The starting design is a 75-residue minibinder that sets two helices, and the loop following them, against a helix-turn-helix transcriptional regulator from a Gemmatimonadota bacterium. All structures and binding outcomes described here are computational predictions, and none comes from an assay.

Target sequence: MIRFSNTDRRRLARCCHALSDETRLRILERLSTGERCVCELTAALGAGQSRLSFHLKTLRDAGLVRDRRDGRWMYYAIDPEAVAEVGQLLGRVAARPQHQLPVLV

Starting binder sequence: NKSKSGKTREELEAELDELYEKMMARYRRRKAAGEPESPADAKMEDAYFAFMRNYGDDEDEIAAFIERMKKHLAQ

Backbone model:
């Protein structure tokens, strides 16, 4: 039986919660080609600054995106290692248990 | 639910968006005029971006922040 550590289970749940929204998935699509400022994201998604900021905080708190500030510009980028880790954790439940001594023919 | 201010979440978000637009309009006017950075406006901008980076579900906190920003922008 595959078991997550307590830390991994909580992290996975937070990440899945962050990913369970179409607007946040659209944000990730826009960030897939590189870092974007919040102004670019508001224009691309037709969303207000405040609502977008709340979505971005949800993604950042889950560790899926990083932010940086450059003067008046807030930039966001995907954390590719964090996204890969979510995929790896989910993949563990689909992994087939190995027998101890497979026989080659 | 409404905050103690009587505003819905959507009304508070609209006010935050209006503050952002007013703040950026002041910046654009300074840049177009060739003026140096305003330290008071820079402090307001820092406060806005710090608040928005961490803003959550506390609508009374949002309403209080909006009133603080409005006082600055009324100068």

The binder's first helix runs past Gln49, Ser50 and Arg51 of a target helix and extends toward Arg72 in a target loop. Its second helix faces the target's Arg60 and the strand residues Asp67, Arg69 and Met74, while the loop beyond lies over the target's Ser53 and Phe54. Each variant carries one mutation in the binder and is compared with the template, the best design up to that point.

The first variant has glutamine in place of Lys22, and its computed binding to the target is essentially unaltered. Neither side chain makes lasting contact with the target from this site on the first helix, which probably explains the indifference. The starting design remains the template.

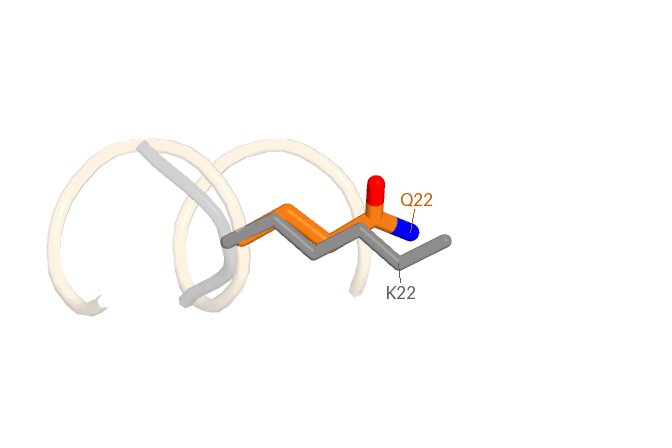
Glutamine (orange) in place of Lys22 (gray), with no target residue (blue in the close-ups) near enough to be drawn. These views use one predicted model apiece and draw its polar contacts as dashes; some don't hold up in repeat predictions, and the text doesn't count them.

Relative to the template, leucine in place of Asp57 is predicted to make a far poorer binder. The aspartate, in the binder's loop, rests against the target's Phe54, whereas leucine finds no stable partner. Elsewhere, the binder's Tyr48 meets the target's Gln49, but its Glu13 and Tyr55 lose their links to the target's Arg51 and Ser53, respectively. These scattered changes suggest that the binder sits differently, and Asp57 is retained.

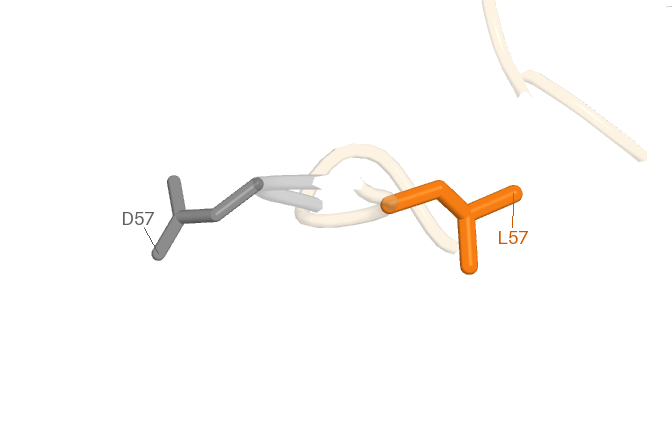
Leucine in place of Asp57, with the old binder laid onto the new pose and no target residue close enough to be drawn.

Carrying aspartate in place of Met24, the binder is expected to interact more strongly with the target than the template does. Methionine on the first helix merely lies against the target's Arg72, while aspartate forms a salt bridge with it. The binder's Arg30 also ceases to sit near that like charge, and its Glu13 now packs against the target's Arg51. Better charge pairing is the likely benefit, and this variant becomes the template.

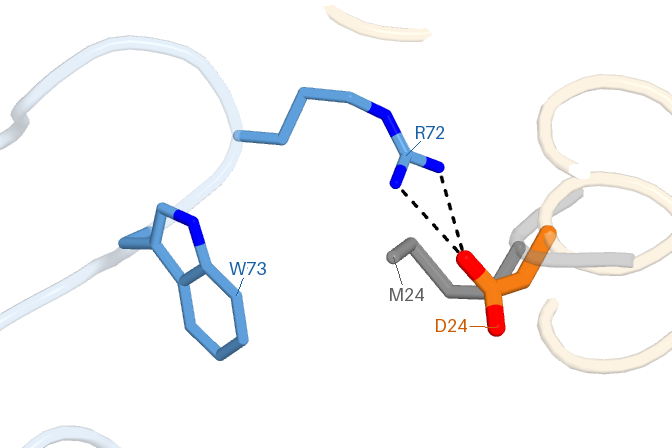
Aspartate in place of Met24, with the target's Arg72 and Trp73.

Threonine in place of Tyr20 leaves predicted binding about the same. The tyrosine, on the first helix, leans on the target's Gln49, which the small, polar threonine hardly reaches. The aromatic ring therefore appears dispensable, although the template keeps it.

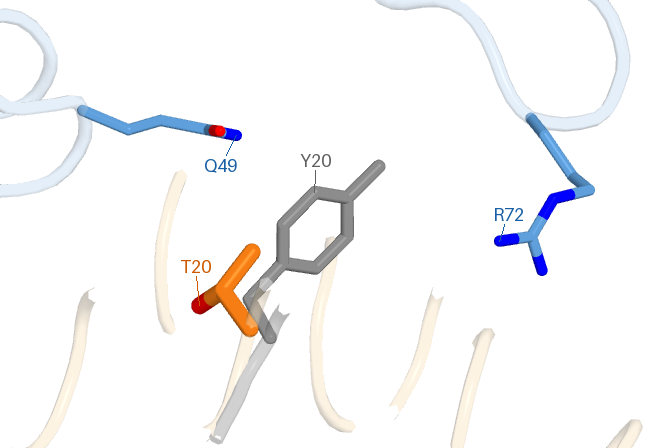
Threonine in place of Tyr20, with the target's Gln49 and Arg72.

For glutamate in place of Asp46, the computation gives much the same binding. Both acids form a salt bridge from the second helix to the target's Arg69, so the pairing seems to accommodate an extra methylene group. The mutation is not carried forward.

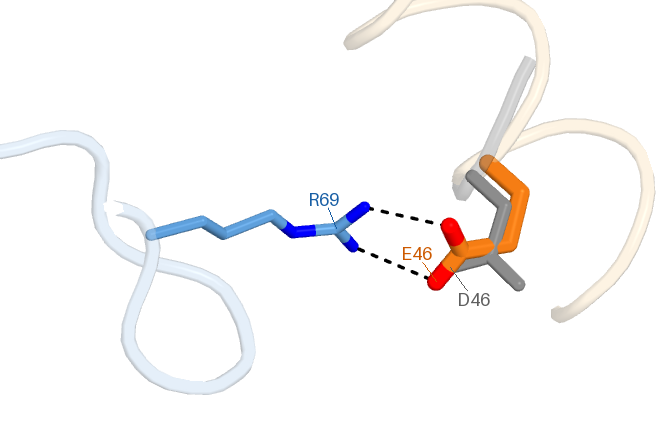
Glutamate in place of Asp46, with the target's Arg69.

Compared with the template, alanine in place of Asp46 yields a poorer binder in the model. The salt bridge to the target's Arg69 disappears, leaving a methyl group that only grazes the arginine. Together with the glutamate result, this points to negative charge as the useful property, and the aspartate stays.

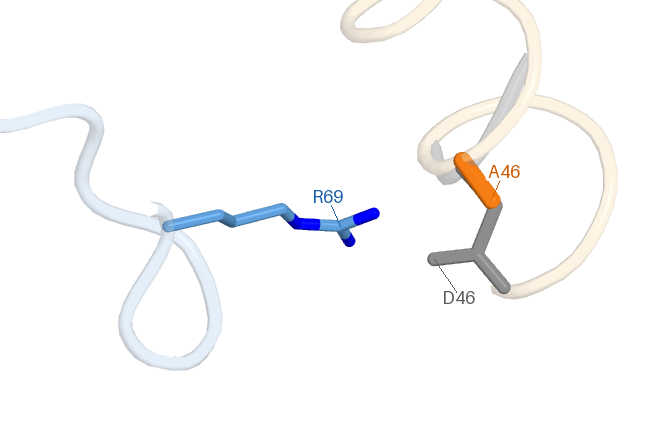
Alanine in place of Asp46, with the target's Arg69.

With alanine in place of Glu13, the predicted interaction is weaker than the template's. The glutamate, on the first helix, lies against the target's Ser50 and Arg51 and forms a salt bridge with the latter; alanine offers only a backbone hydrogen bond to Ser50. The binder's Asp57 also parts from the target's Phe54. Removing an acid near a basic patch plausibly accounts for the loss, and the variant is set aside.

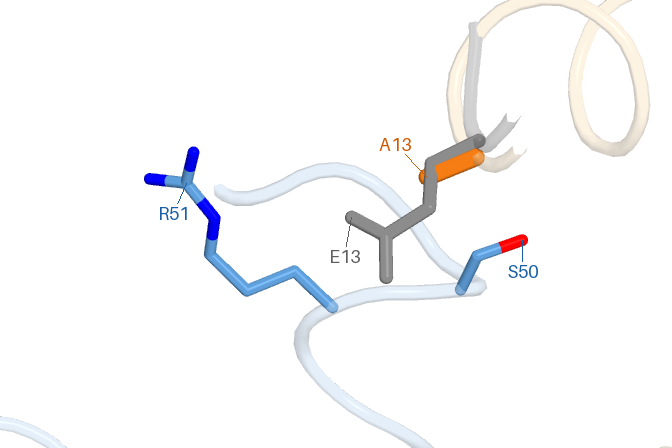
Alanine in place of Glu13, with the target's Ser50 and Arg51.

Lysine in place of Glu13 greatly weakens predicted binding. This variant cannot be placed reliably on the target, so its contacts are unknown. A reasonable inference is that a positive charge, put where the glutamate pairs with the target's Arg51, turns attraction into repulsion. The template is unchanged.

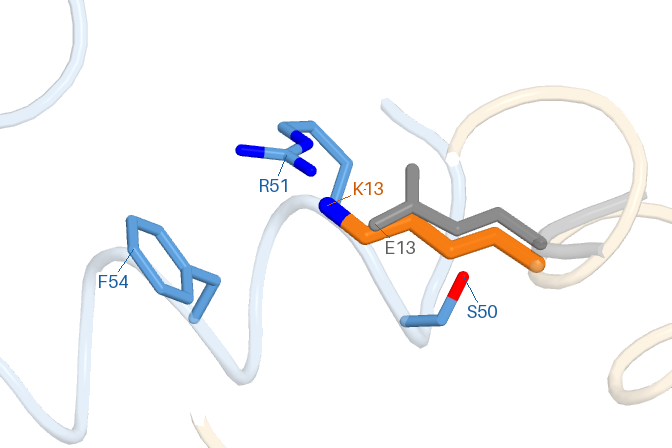
Lysine in place of Glu13, laid onto the template's pose, with the target's Ser50, Arg51 and Phe54.

Weaker binding is computed for proline in place of Tyr55. From the binder's loop, tyrosine spreads across the target's Ser50, Ser53 and Phe54, whereas proline touches Phe54 and Lys57 and leaves both serines. New contacts from the binder's Arg9 and Glu13 to the target's Phe54 do not make up the difference. Either the lost coverage or proline's constraint on the backbone could be responsible, and tyrosine is kept.

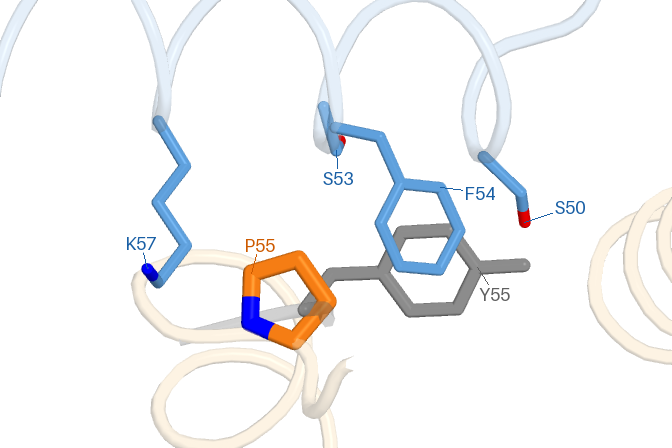
Proline in place of Tyr55, with the target's Ser50, Ser53, Phe54 and Lys57.

Set against the template, tryptophan in place of Asp46 is predicted to give a much poorer binder. Tryptophan packs against the target's Arg69 and makes a backbone hydrogen bond to it, but the salt bridge is gone, and the binder's Phe49 loses contact with the target's Arg72. Because the penalty exceeds that for alanine, the bulky ring probably adds a cost beyond the missing charge. The mutation is discarded.

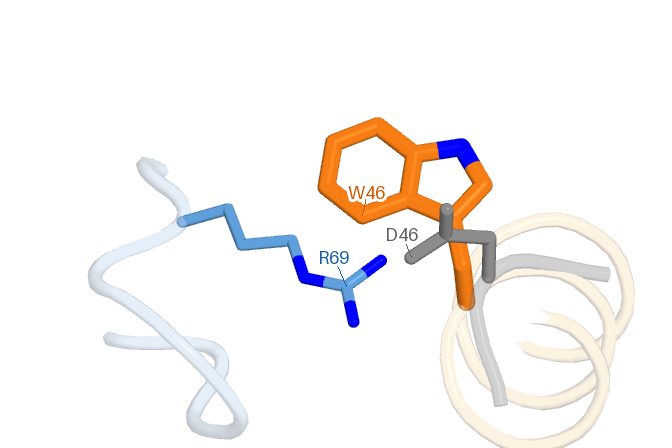
Tryptophan in place of Asp46, with the target's Arg69.

Carrying glutamate in place of Asp24, the binder forms a modelled interaction that roughly matches the template's. The salt bridge to the target's Arg72 persists with the longer side chain, suggesting that charge matters more here than exact reach. Aspartate remains at this position.

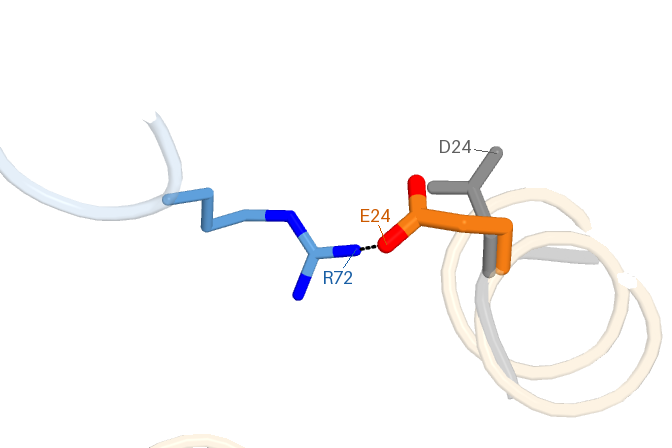
Glutamate in place of Asp24, with the target's Arg72.

Aspartate in place of Asn54 leaves expected binding practically unchanged. At the end of the second helix, asparagine only brushes the target's Lys57 and Arg60, while aspartate forms a salt bridge with Arg60. The new pair brings no evident advantage, perhaps because the cost of shedding water offsets the attraction, and it is not adopted.

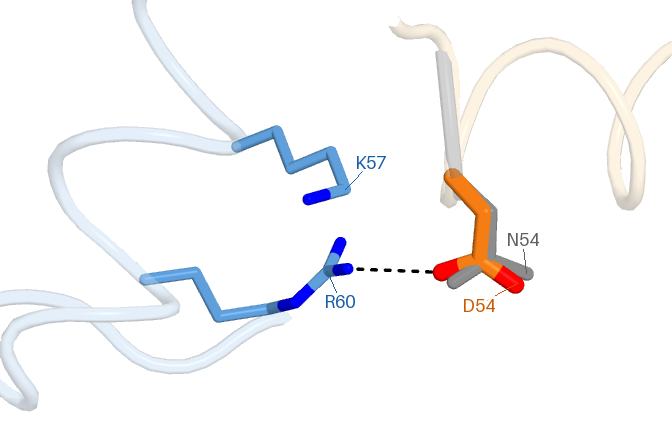
Aspartate in place of Asn54, with the target's Lys57 and Arg60.

For glutamate in place of Arg53, computed binding is far weaker. The arginine, on the second helix, sits near the like charge of the target's Arg60, yet it packs against that residue, makes a backbone hydrogen bond to it and forms a salt bridge with the target's Asp67. No dependable arrangement of the complex emerges for the variant. Charge reversal presumably breaks the bridge and sets two acids against each other, so the template keeps Arg53.

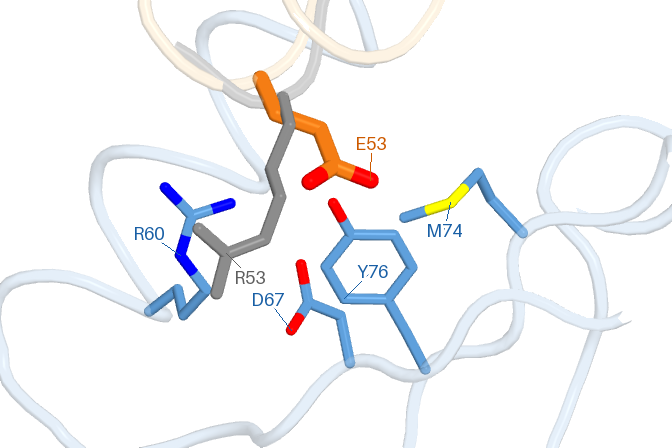
Glutamate in place of Arg53, laid onto the template's pose, with the target's Arg60, Asp67, Met74 and Tyr76.

Relative to the template, valine in place of Tyr20 makes a poorer binder by prediction. The tyrosine's packing against the target's Gln49 dwindles to a marginal touch, but that also happens with threonine, which is tolerated. Since valine has a methyl group where threonine has a hydroxyl, loss of polarity is the likelier cause. Valine is not retained.

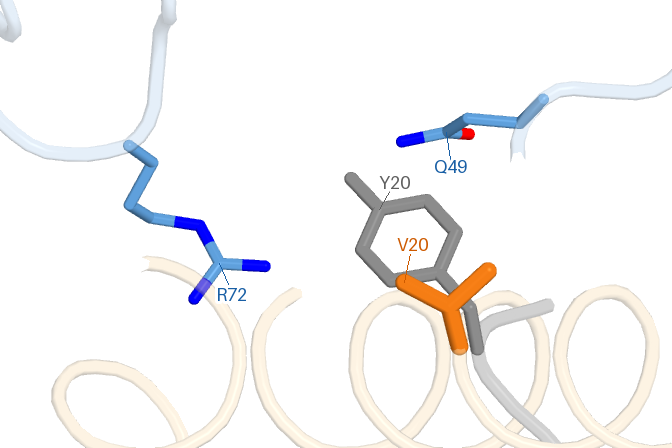
Valine in place of Tyr20, with the target's Gln49 and Arg72.

With histidine in place of Tyr27, the predicted interaction is on a par with the template's. Either ring lies against the target's Arg72 from the first helix, and a flat side chain may be sufficient beside the planar guanidinium group. The template stays as it is.

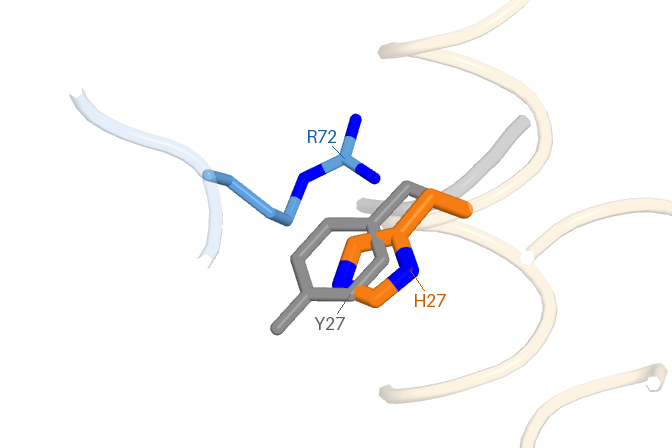
Histidine in place of Tyr27, with the target's Arg72.

Histidine in place of Tyr20 has no clear effect on modelled binding. It makes only glancing contact with the target's Gln49, where tyrosine packs, and a salt bridge appears between the binder's Glu37 and the target's Arg72. The result is consistent with a tolerance for polar side chains here, but tyrosine is kept.

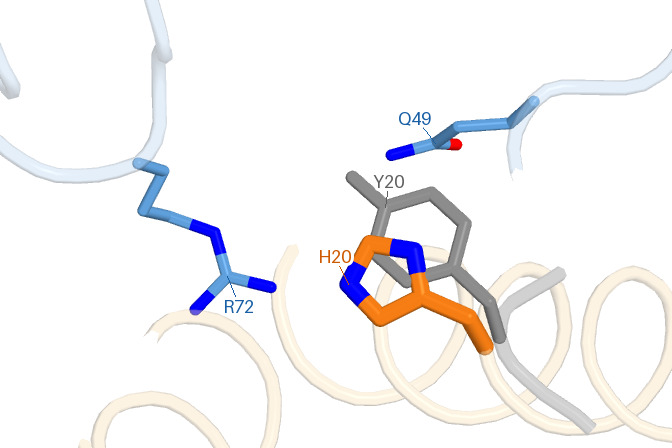
Histidine in place of Tyr20, with the target's Gln49 and Arg72.

Much weaker binding is computed for isoleucine in place of Tyr20. Like the other replacements, it scarcely reaches the target's Gln49, so the contacts do not explain the size of the loss. Branching at the beta carbon cannot be the whole reason, since threonine shares it. A purely aliphatic group may be ill suited to this polar surface, the more so when larger, and the variant is dropped.

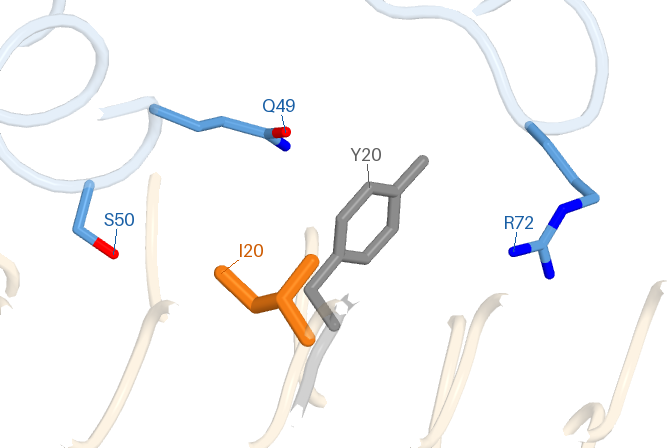
Isoleucine in place of Tyr20, with the target's Gln49, Ser50 and Arg72.

Compared with the template, aspartate in place of Glu13 is predicted to make a better binder. The shorter acid still packs against the target's Ser50 and adds a backbone hydrogen bond to it, while giving up both packing and the salt bridge with the target's Arg51. The binder's Asn54 gains a hydrogen bond to the target's Arg60, and its Arg9 no longer lies near the target's Arg51. Alanine shows the same backbone bond and the same relief of like charges yet fares worse, so the benefit may come from a compact side chain that stays negative and close to Ser50. The mutation is carried forward.

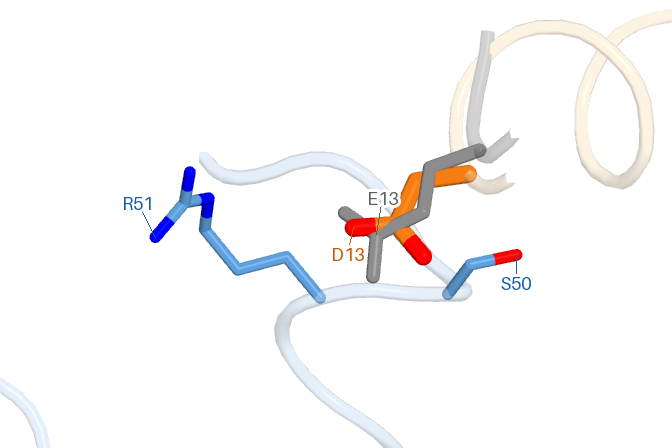
Aspartate in place of Glu13, with the target's Ser50 and Arg51.

The best design overall thus combines aspartate in place of Glu13 with aspartate in place of Met24. Its interface is modelled with confidence, and it is predicted to bind far better than the starting design.

Final binder sequence: NKSKSGKTREELDAELDELYEKMDARYRRRKAAGEPESPADAKMEDAYFAFMRNYGDDEDEIAAFIERMKKHLAQ

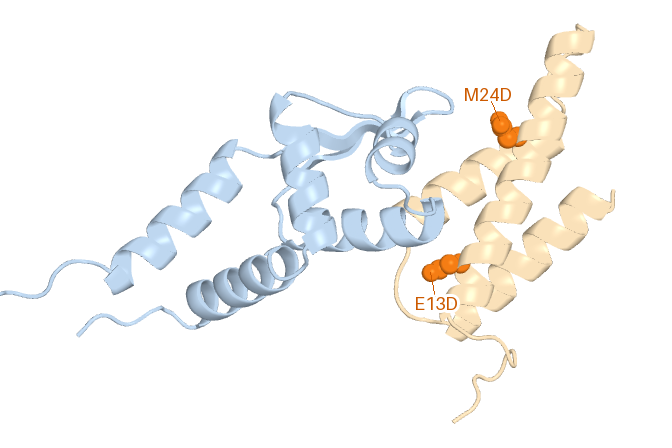
The final complex, with the target in pale blue, the binder in pale orange and the side chains that differ from the start as orange spheres.

The predictions favor a binder that meets this arginine-rich surface with well-placed acids: aspartate at position 13 beside the target's Ser50, and either aspartate or glutamate at positions 24 and 46, opposite the target's Arg72 and Arg69. Added negative charge is not always useful, since it brings nothing at binder position 54, and position 53 is much better served by arginine paired with the target's Asp67. In the binder's loop, Tyr55 and Asp57 are preferred against the target's Phe54. Binder position 27 accepts tyrosine or histidine, and position 20 accepts tyrosine, histidine or threonine, all capable of hydrogen bonding. The binder's Asp17, Glu45, Tyr48, Phe49 and Met52 complete the modelled interface, although no variant tests them. The changes to avoid, as predicted, are charge reversal at 13 or 53, removal of the acid at 13 or 46, valine or isoleucine at 20, proline at 55 and leucine at 57.